The target is a bacterial VapC family toxin from a type II toxin-antitoxin system: MPEIFVDTVAWIALVNTRDSLHEKAKEVFANLRRRNYQFVTTEFVFLEFANALSAPDFRAKAAIFIEGLRKSAEIEIIPASSELFRLGFELYKNRSDKEWSIVDCISFIVMEEMKISEAFTEDHHFEQAGFIKLL

The starting binder is a nanobody (VHH) of 114 residues: QVQLVETGGGLVQPGGSLRLSCTASGFFIRFYDMTWYRQAPGKQRELVAVINMPGDKTNYTDSVRGRFTISRDNTKNMVYLQMNSLKPEDTAVYYCNVYGGDSWGQGTQVTVSS

Folding the sequences together gives this model.
């Protein structure tokens, strides 16, 4: 079963109908579902997602969306852990020549550990890290 | 946690060849530019070779250019240094590292003498 990593920007694009990527994200997500993909993400991505949608107008929608994802069999959510933070932080610190956020760095560690080569994101940092971007 | 283990050194005659290996553990080299350094007795550690993260760009100090080749295998978490046409002045302890890193392994001794 093929796996794809889902980044914050893709979750935001899926939940926010006014996002400029909303229609493209829906199309990509539907295509991947038809191809029987397993979607992988992290609690660190959910932190970033929830932070971005903290305004009262969006907060309830973000919470309902996350709770829905937690119940979906096709979504695997990697728990936050001190070890993932440590590995991601070391990458973040040591690639000071890059604009990779710490959440990006943690995502890269998860993808490498799970041998996932594809990311559902428009963030070019994933390409810089050697992954295939699908949004 | 971060470890770099160099192997493949030895005694060789001038004009000979050696292949050095570096095994990394505790981190993934695919996210880093990687380097080889060497240190001769009584001298400062000097940069020998650099290979970028994708592995498609390399650079060498002038004294080894054309004789040494750095390469990497990200799936095995390993870096290599192929050393050809060895000279007595290549005698040193050789170390690998991430570019800009300050954590060193024990290195591997290369001795070139007749």
């Amino acid at each position: 079963m093929p796996e794809i990593f889902v980044d914050t920007v893709a979750w935001i694009a899926l939940v926010n109908t006014r996002d400029s990527l909303h229609e493209k994200a829906k199309e990509v997500f539907a295509n991947l579902r038809r191809r029987n993909y397993q979607f992988v993400t992290t609690e660190f991505v959910f932190l970033e997602f929830a932070n971005a949608l903290s305004a009262p107008d969006f907060r309830a929608k973000a919470a309902i969306f996350i709770e829905g994802l937690r119940k979906s069999a096709e979504i695997e959510i990697i728990p936050a852990s001190s070890e993932l933070f440590r590995l991601g932080f070391e990458l973040y610190k040591n690639r000071s020549d890059k604009e990779w956020s710490i959440v990006d760095c943690i995502s890269f560690i998860v993808m490498e550990e799970m041998k996932i080569s594809e990311a559902f994101t428009e963030d070019h940092h994933f390409e810089q890290a050697g992954f295939i971007k699908l949004l | 946690q971060v470890q770099l283990v160099e192997t493949g050194g030895g005694l060789v005659q001038p004009g000979g060849s050696l292949r050095l290996s570096c095994t990394a553990s505790g981190f993934f080299i695919r996210f880093y530019d990687m380097t080889w350094y060497r240190q001769a007795p009584g001298k400062q550690r000097e940069l020998v070779a650099v290979i970028n993260m994708p592995g498609d760009k390399t650079n060498y100090t002038d004294s080894v250019r054309g004789r040494f080749t750095i390469s990497r295998d990200n799936t095995k978490n390993m870096v290599y240094l192929q050393m050809n046409s060895l000279k007595p002045e290549d005698t040193a302890v050789y170390y690998c590292n991430v570019y800009g890193g300050d954590s060193w392994g024990q290195g591997t001794q290369v001795t070139v003498s007749s």

The site is a patch of helices and adjoining loops on the toxin. It combines hydrophobic residues (Leu91, Phe108, Ile109, Ala129 and Phe131) with the acidic pair Glu112 and Glu113 and the polar pair Asn94 and Arg95. The nanobody meets it mainly through its CDR1 loop, using Phe28, Arg30, Phe31 and Tyr32, while Met53 in CDR2 rests against the target's Ala129. Residues are numbered sequentially along each chain, not by an antibody scheme.

All structures and outcomes here are computed, not measured. Each round edits the template, meaning the best design so far, and is compared with it.

## Round 1: positions 30 and 31

The binder receives p.Arg30Val and p.Phe31Leu. Arg30 forms a salt bridge with the target's Glu112, lies against Phe131 and hydrogen-bonds to the backbone of Ala129 and Gly130. Phe31 nestles among the target's Leu91, Phe108, Glu112, Ala129 and Phe131, and makes a backbone hydrogen bond to Arg95.

The variant ranks far lower and is set aside. It has no reliably predicted pose, so its contacts cannot be read. Valine cannot form a salt bridge, and leucine offers less surface than an aromatic ring. Either loss could matter, and this pair cannot separate them.

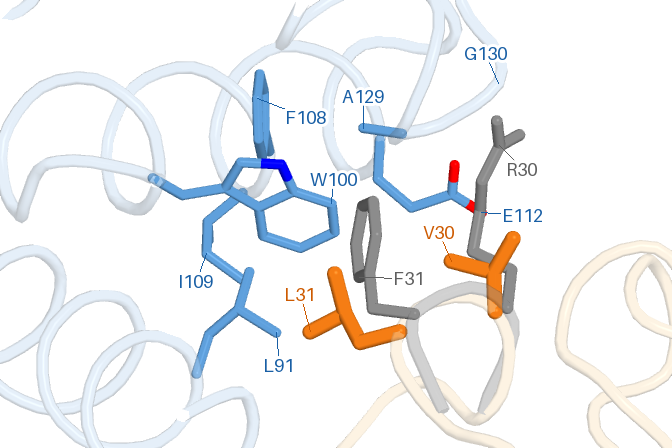
The p.Arg30Val and p.Phe31Leu variant is laid onto the template's pose near the target's Leu91, Phe108 and Glu112, with old side chains gray, new ones orange and target residues blue. Throughout, dashed lines are the polar contacts of just the one model drawn; the discussion ignores those that don't recur across predictions.

## Round 2: positions 30 and 32

Here p.Arg30Lys is combined with p.Tyr32Phe. Arg30 is the binder's partner for the target's Glu112, and Tyr32 leans on the target's Leu91, Asn94 and Arg95.

Predicted binding is reduced, and the template stays. The variant's placement is uncertain. Both edits look conservative, yet each removes hydrogen-bonding capacity: lysine lacks arginine's broad guanidinium group, and phenylalanine lacks tyrosine's hydroxyl. Neither can be blamed from this round alone.

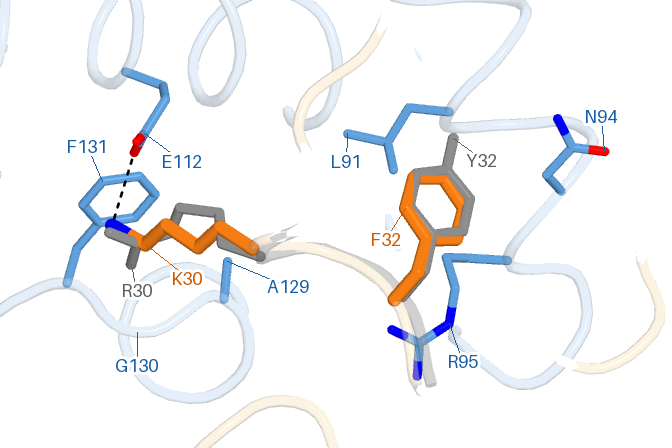
The edits p.Arg30Lys and p.Tyr32Phe appear with the target's Leu91, Asn94, Arg95, Glu112 and Phe131.

## Round 3: position 32

The edit p.Tyr32Lys puts a flexible, positive side chain in place of the ring that touches the target's Leu91, Asn94 and Arg95.

This design is expected to be a much weaker binder and is dropped. No dependable pose emerges. A plausible reason is that lysine gives up the ring's packing while bringing a positive charge close to the target's Arg95.

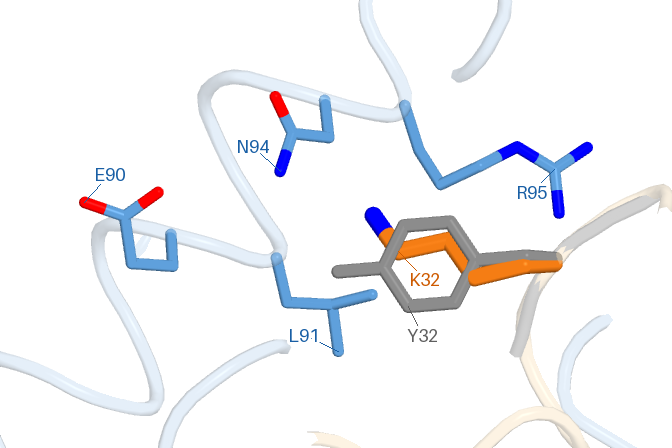
The p.Tyr32Lys variant is laid onto the template's pose beside the target's Glu90, Leu91, Asn94 and Arg95.

## Round 4: position 31

With p.Phe31Gln, an amide replaces the binder ring that sits among the target's Leu91, Phe108, Ala129 and Phe131.

The result scores far below the template and is not kept. The prediction cannot place it with confidence, but the chemistry suggests an explanation. Burying an amide costs its hydrogen bonds to water, and a largely hydrophobic pocket offers little in return.

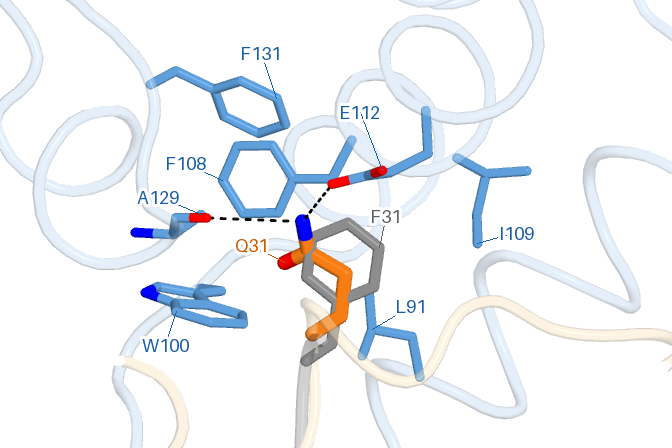
The edit p.Phe31Gln is shown among the target's Leu91, Phe108, Ile109, Ala129 and Phe131.

## Round 5: position 32

Now p.Tyr32Phe is made alone, removing only the hydroxyl from the binder residue next to the target's Leu91, Asn94 and Arg95.

The variant ranks worse, so Tyr32 remains. Its pose is unresolved. This edit is enough to incur a penalty without the lysine of round 2, which suggests that a polar tip is useful here. The template shows no hydrogen bond from that hydroxyl to the target, however, so the contacts do not fully explain the result.

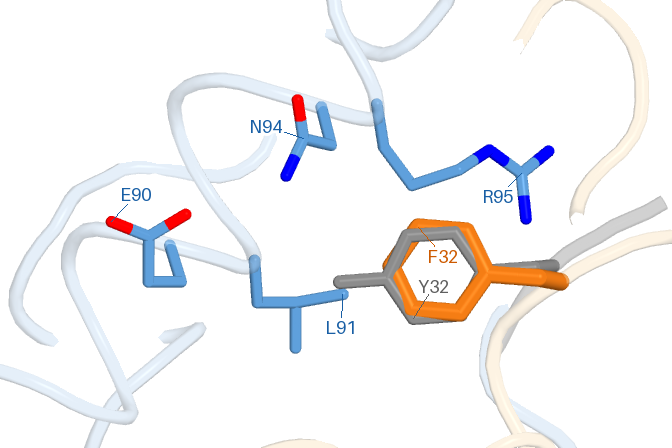
The edit p.Tyr32Phe is drawn with the target's Glu90, Leu91, Asn94 and Arg95.

## Round 6: position 28

The edit p.Phe28Arg replaces a binder ring that lies across the target's Ile109, Glu112 and Glu113.

Predicted binding is reduced, and the edit is discarded. There is no trustworthy pose to inspect. Two nearby glutamates might seem to invite arginine, but the ring probably contributes more by covering Ile109 and the carbon stems of those glutamates than a mobile charge can supply.

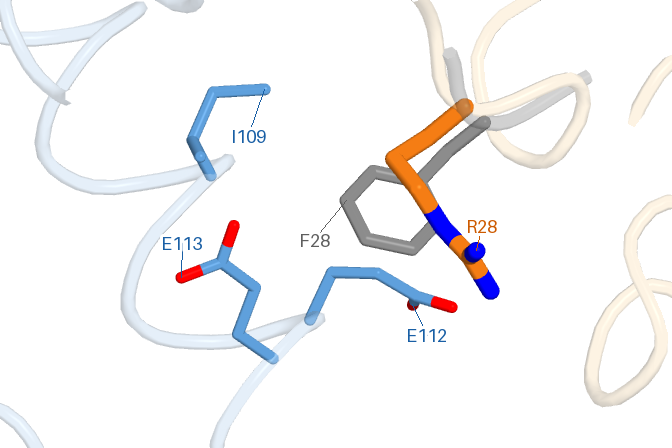
The edit p.Phe28Arg appears beside the target's Ile109, Glu112 and Glu113.

## Round 7: positions 30 and 31

This round pairs p.Arg30Lys with p.Phe31Ile. In the template, Arg30 bridges to the target's Glu112, and Phe31 occupies the pocket lined by Leu91, Phe108 and Phe131.

The pair ranks far lower, leaving the template as it is. The complex is too uncertain to assign contacts. Isoleucine is hydrophobic, but it is shorter than phenylalanine and branches close to the backbone, so it may fill the pocket poorly. The lysine's share cannot be judged from this pair.

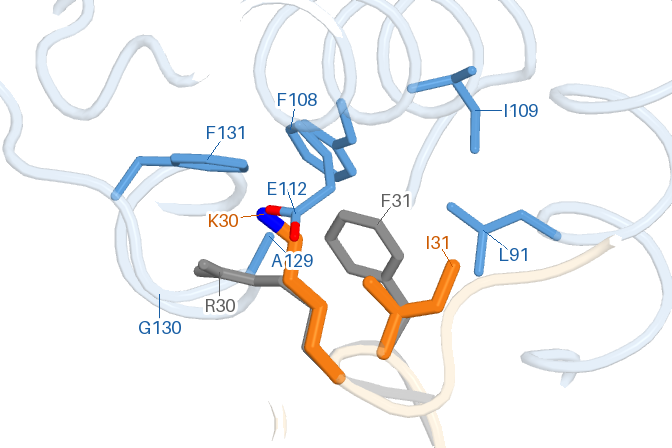
The p.Arg30Lys and p.Phe31Ile variant is laid onto the template's pose near the target's Leu91, Phe108, Glu112 and Phe131.

## Round 8: position 30

Here p.Arg30Lys stands alone. The arginine it replaces touches the target's Glu112 and Phe131 and hydrogen-bonds to the backbone of Ala129 and Gly130.

Predicted binding is essentially unchanged, and the template keeps Arg30. Lys30 preserves the salt bridge and the packing but loses the backbone hydrogen bonds, which therefore seem dispensable. A long, positive side chain appears to be enough. This also points to p.Tyr32Phe and p.Phe31Ile as the likelier causes of the losses in rounds 2 and 7.

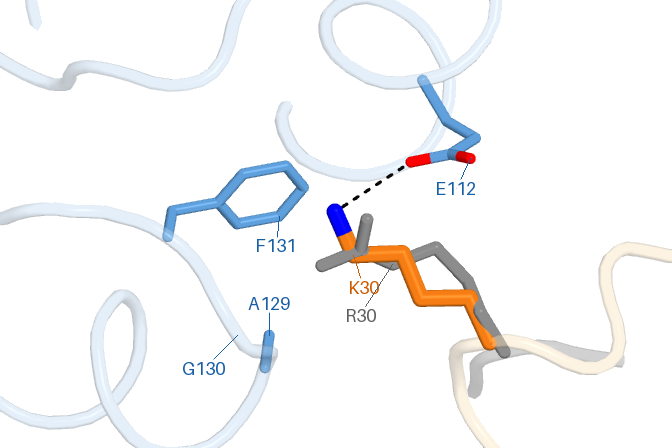
The edit p.Arg30Lys is shown with the target's Glu112, Ala129, Gly130 and Phe131.

## Round 9: position 32

The edit p.Tyr32Glu introduces an acid where the binder's ring meets the target's Leu91, Asn94 and Arg95.

The variant scores above the template and takes its place. Glu32 touches Asn94 and hydrogen-bonds to it, giving up the contacts with Leu91 and Arg95. Elsewhere, the binder's Val2 now rests on the target's Glu90, and Gly26 makes a backbone hydrogen bond to Arg86. The binder's Asp33 also comes near the target's Asp97, a potentially repulsive pairing.

The gain may come from the new hydrogen bonds and a small resettling of the nanobody. A preference for a polar group without positive charge would fit the results for phenylalanine and lysine too.

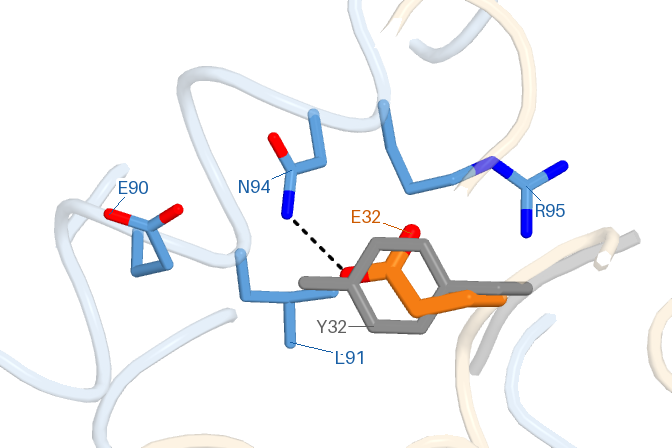
The edit p.Tyr32Glu is drawn beside the target's Glu90, Leu91, Asn94 and Arg95.

## Round 10: positions 32 and 33

Two binder acids trade lengths through p.Glu32Asp and p.Asp33Glu. Glu32 hydrogen-bonds to the target's Asn94, while Asp33 sits near the target's Asp97.

Predicted binding is greatly reduced, and neither edit is retained. No clear pose is obtained. Net charge is the same, so geometry is the likely issue: the shorter residue at 32 may miss Asn94, or the longer one at 33 may push its charge toward Asp97.

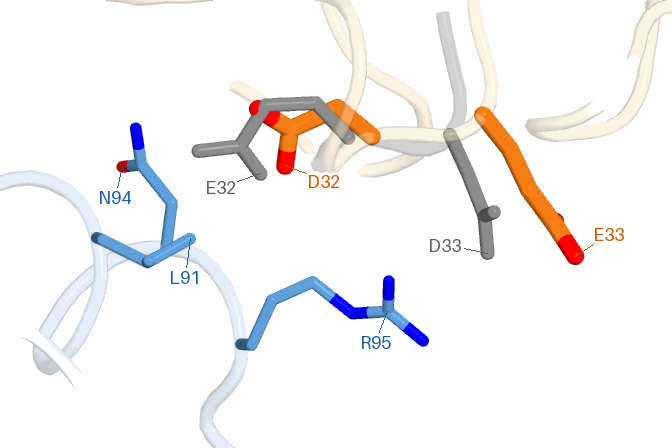
The edits p.Glu32Asp and p.Asp33Glu appear with the target's Leu91, Asn94 and Arg95.

## Round 11: positions 32 and 33

The edits p.Glu32Leu and p.Asp33Trp make both positions hydrophobic, replacing the binder's partner for the target's Asn94 and the acid close to the target's Asp97.

This variant ranks far worse and is abandoned. Its position on the toxin is unreliable. Any relief of charge repulsion seems to be outweighed, perhaps because leucine cannot hydrogen-bond through its side chain or because tryptophan is too bulky.

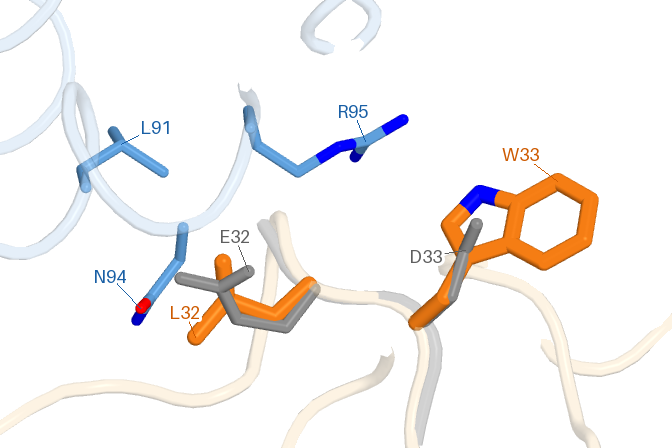
The p.Glu32Leu and p.Asp33Trp variant is laid onto the template's pose by the target's Leu91, Asn94 and Arg95.

## Round 12: positions 31 and 32

Next come p.Phe31Leu and p.Glu32Met. The binder's Phe31 fills its pocket, where it now also touches the target's Ile109, and Glu32 engages the target's Asn94.

The design is expected to be a much weaker binder, so the template holds. The prediction does not settle on a pose. Leucine may underfill the pocket, and methionine has roughly glutamate's reach without its strong hydrogen-bond acceptors. Their separate costs are unknown.

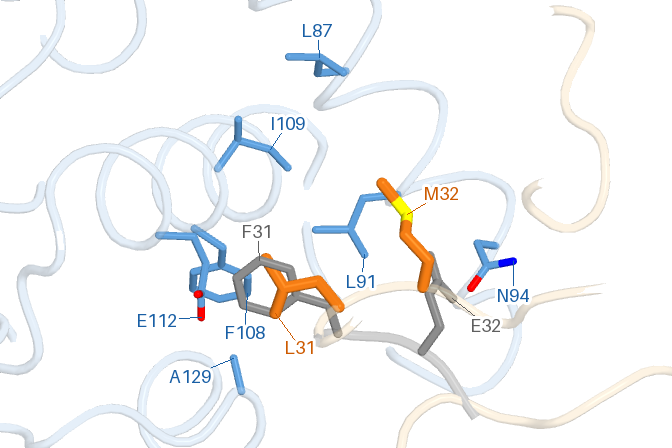
The edits p.Phe31Leu and p.Glu32Met are shown near the target's Leu91, Asn94, Phe108 and Ile109.

## Round 13: position 26

The edit p.Gly26Arg adds a long side chain to a binder residue whose only contact is a backbone hydrogen bond to the target's Arg86.

It scores far below the template and is not adopted. Arg26 forms a salt bridge with the target's Glu83, but it also sits near the positive Arg86. The backbone hydrogen bond disappears, as does the contact between the binder's Val2 and the target's Glu90. In this pose, the salt bridge apparently fails to repay the disturbance.

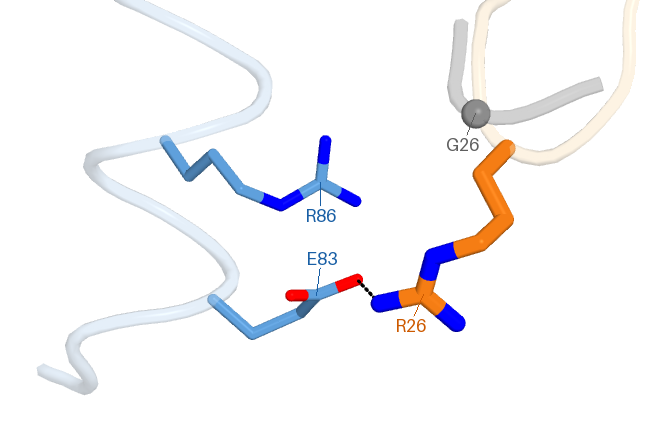
The edit p.Gly26Arg is drawn with the target's Glu83 and Arg86.

## Round 14: position 28

With p.Phe28Tyr, a hydroxyl is added to the binder ring covering the target's Ile109, Glu112 and Glu113.

Predicted binding is improved, and this becomes the template. Tyr28 keeps the packing and adds a hydrogen bond to Glu113. Unlike arginine in round 6, tyrosine offers the acid a partner without sacrificing the ring, which probably explains the difference.

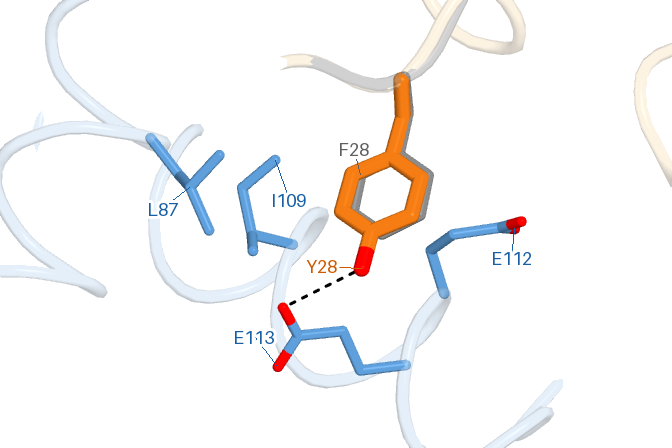
The edit p.Phe28Tyr appears among the target's Leu87, Ile109, Glu112 and Glu113.

## Round 15: positions 26 and 54

This round combines p.Gly26Arg with p.Pro54Ala. The binder's Gly26 makes its backbone hydrogen bond to the target's Arg86, while Pro54, in CDR2, has no persistent contact with the toxin.

The pair ranks higher, and both edits are carried forward. This time Arg26 keeps the backbone hydrogen bond, despite the like charge of Arg86. Ala54 makes no lasting contact either, and the binder's Arg30 loses its hydrogen bond to the target's Ala129.

These contacts do not explain the gain. Removing proline might let CDR2 relax, but the template has also acquired Tyr28 since round 13, so neither edit can be credited alone.

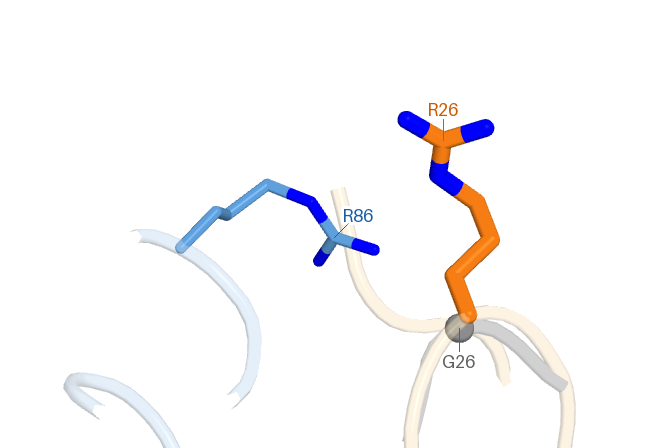
The edit p.Gly26Arg is shown beside the target's Arg86.

## Round 16: position 31

The edit p.Phe31Tyr adds a hydroxyl to the binder ring enclosed by the target's Leu91, Phe108, Ile109, Glu112, Ala129 and Phe131.

The variant ranks far lower, and Phe31 stays. No convincing pose is found. The pocket probably lacks either room or a hydrogen-bond partner for the hydroxyl. The same substitution that helps at position 28 is thus costly here, where the surroundings are more hydrophobic.

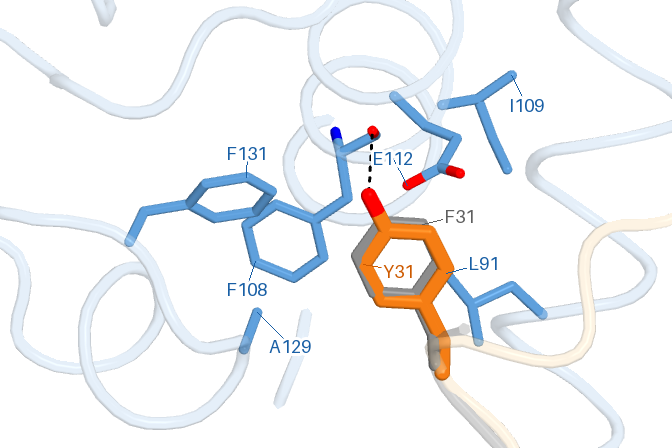
The edit p.Phe31Tyr is drawn among the target's Leu91, Phe108, Ile109, Ala129 and Phe131.

## What the target wants

The best design overall comes from round 15: QVQLVETGGGLVQPGGSLRLSCTASRFYIRFEDMTWYRQAPGKQRELVAVINMAGDKTNYTDSVRGRFTISRDNTKNMVYLQMNSLKPEDTAVYYCNVYGGDSWGQGTQVTVSS

It carries p.Gly26Arg, p.Phe28Tyr, p.Tyr32Glu and p.Pro54Ala and ranks far higher than the start, although its predicted interface is only moderately confident. In that model, the binder's Tyr28 also reaches the target's Leu87, Asp33 forms a salt bridge with Arg95 while remaining near Asp97, and Val98 in CDR3 touches Asn94.

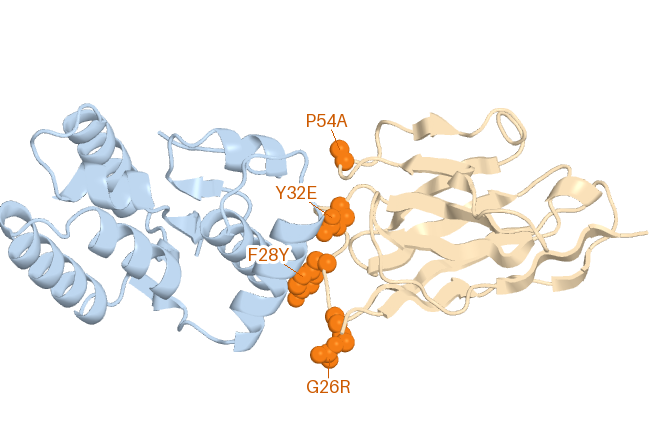
The whole final complex shows the target in pale blue and the binder in pale orange, with side chains that differ from the start as orange spheres.

The predictions favor an interface carried by CDR1. Binder position 31 needs phenylalanine in the hydrophobic pocket: glutamine and tyrosine each score far below it, as does every pair containing leucine or isoleucine there. Position 30 suits a long, positive side chain, arginine or lysine, facing the target's Glu112. Position 28 prefers an aromatic ring over Ile109, ideally tyrosine with its hydrogen bond to Glu113. Position 32 does best with glutamate reaching Asn94. At position 26, keeping the backbone hydrogen bond to Arg86 seems to matter, and arginine is supported only alongside Tyr28 and Ala54.

The predictions argue against polar groups in the position 31 pocket, trading the ring at 28 for a positive charge, lysine or phenylalanine at 32, and jointly swapping the acids at 32 and 33 or making both hydrophobic.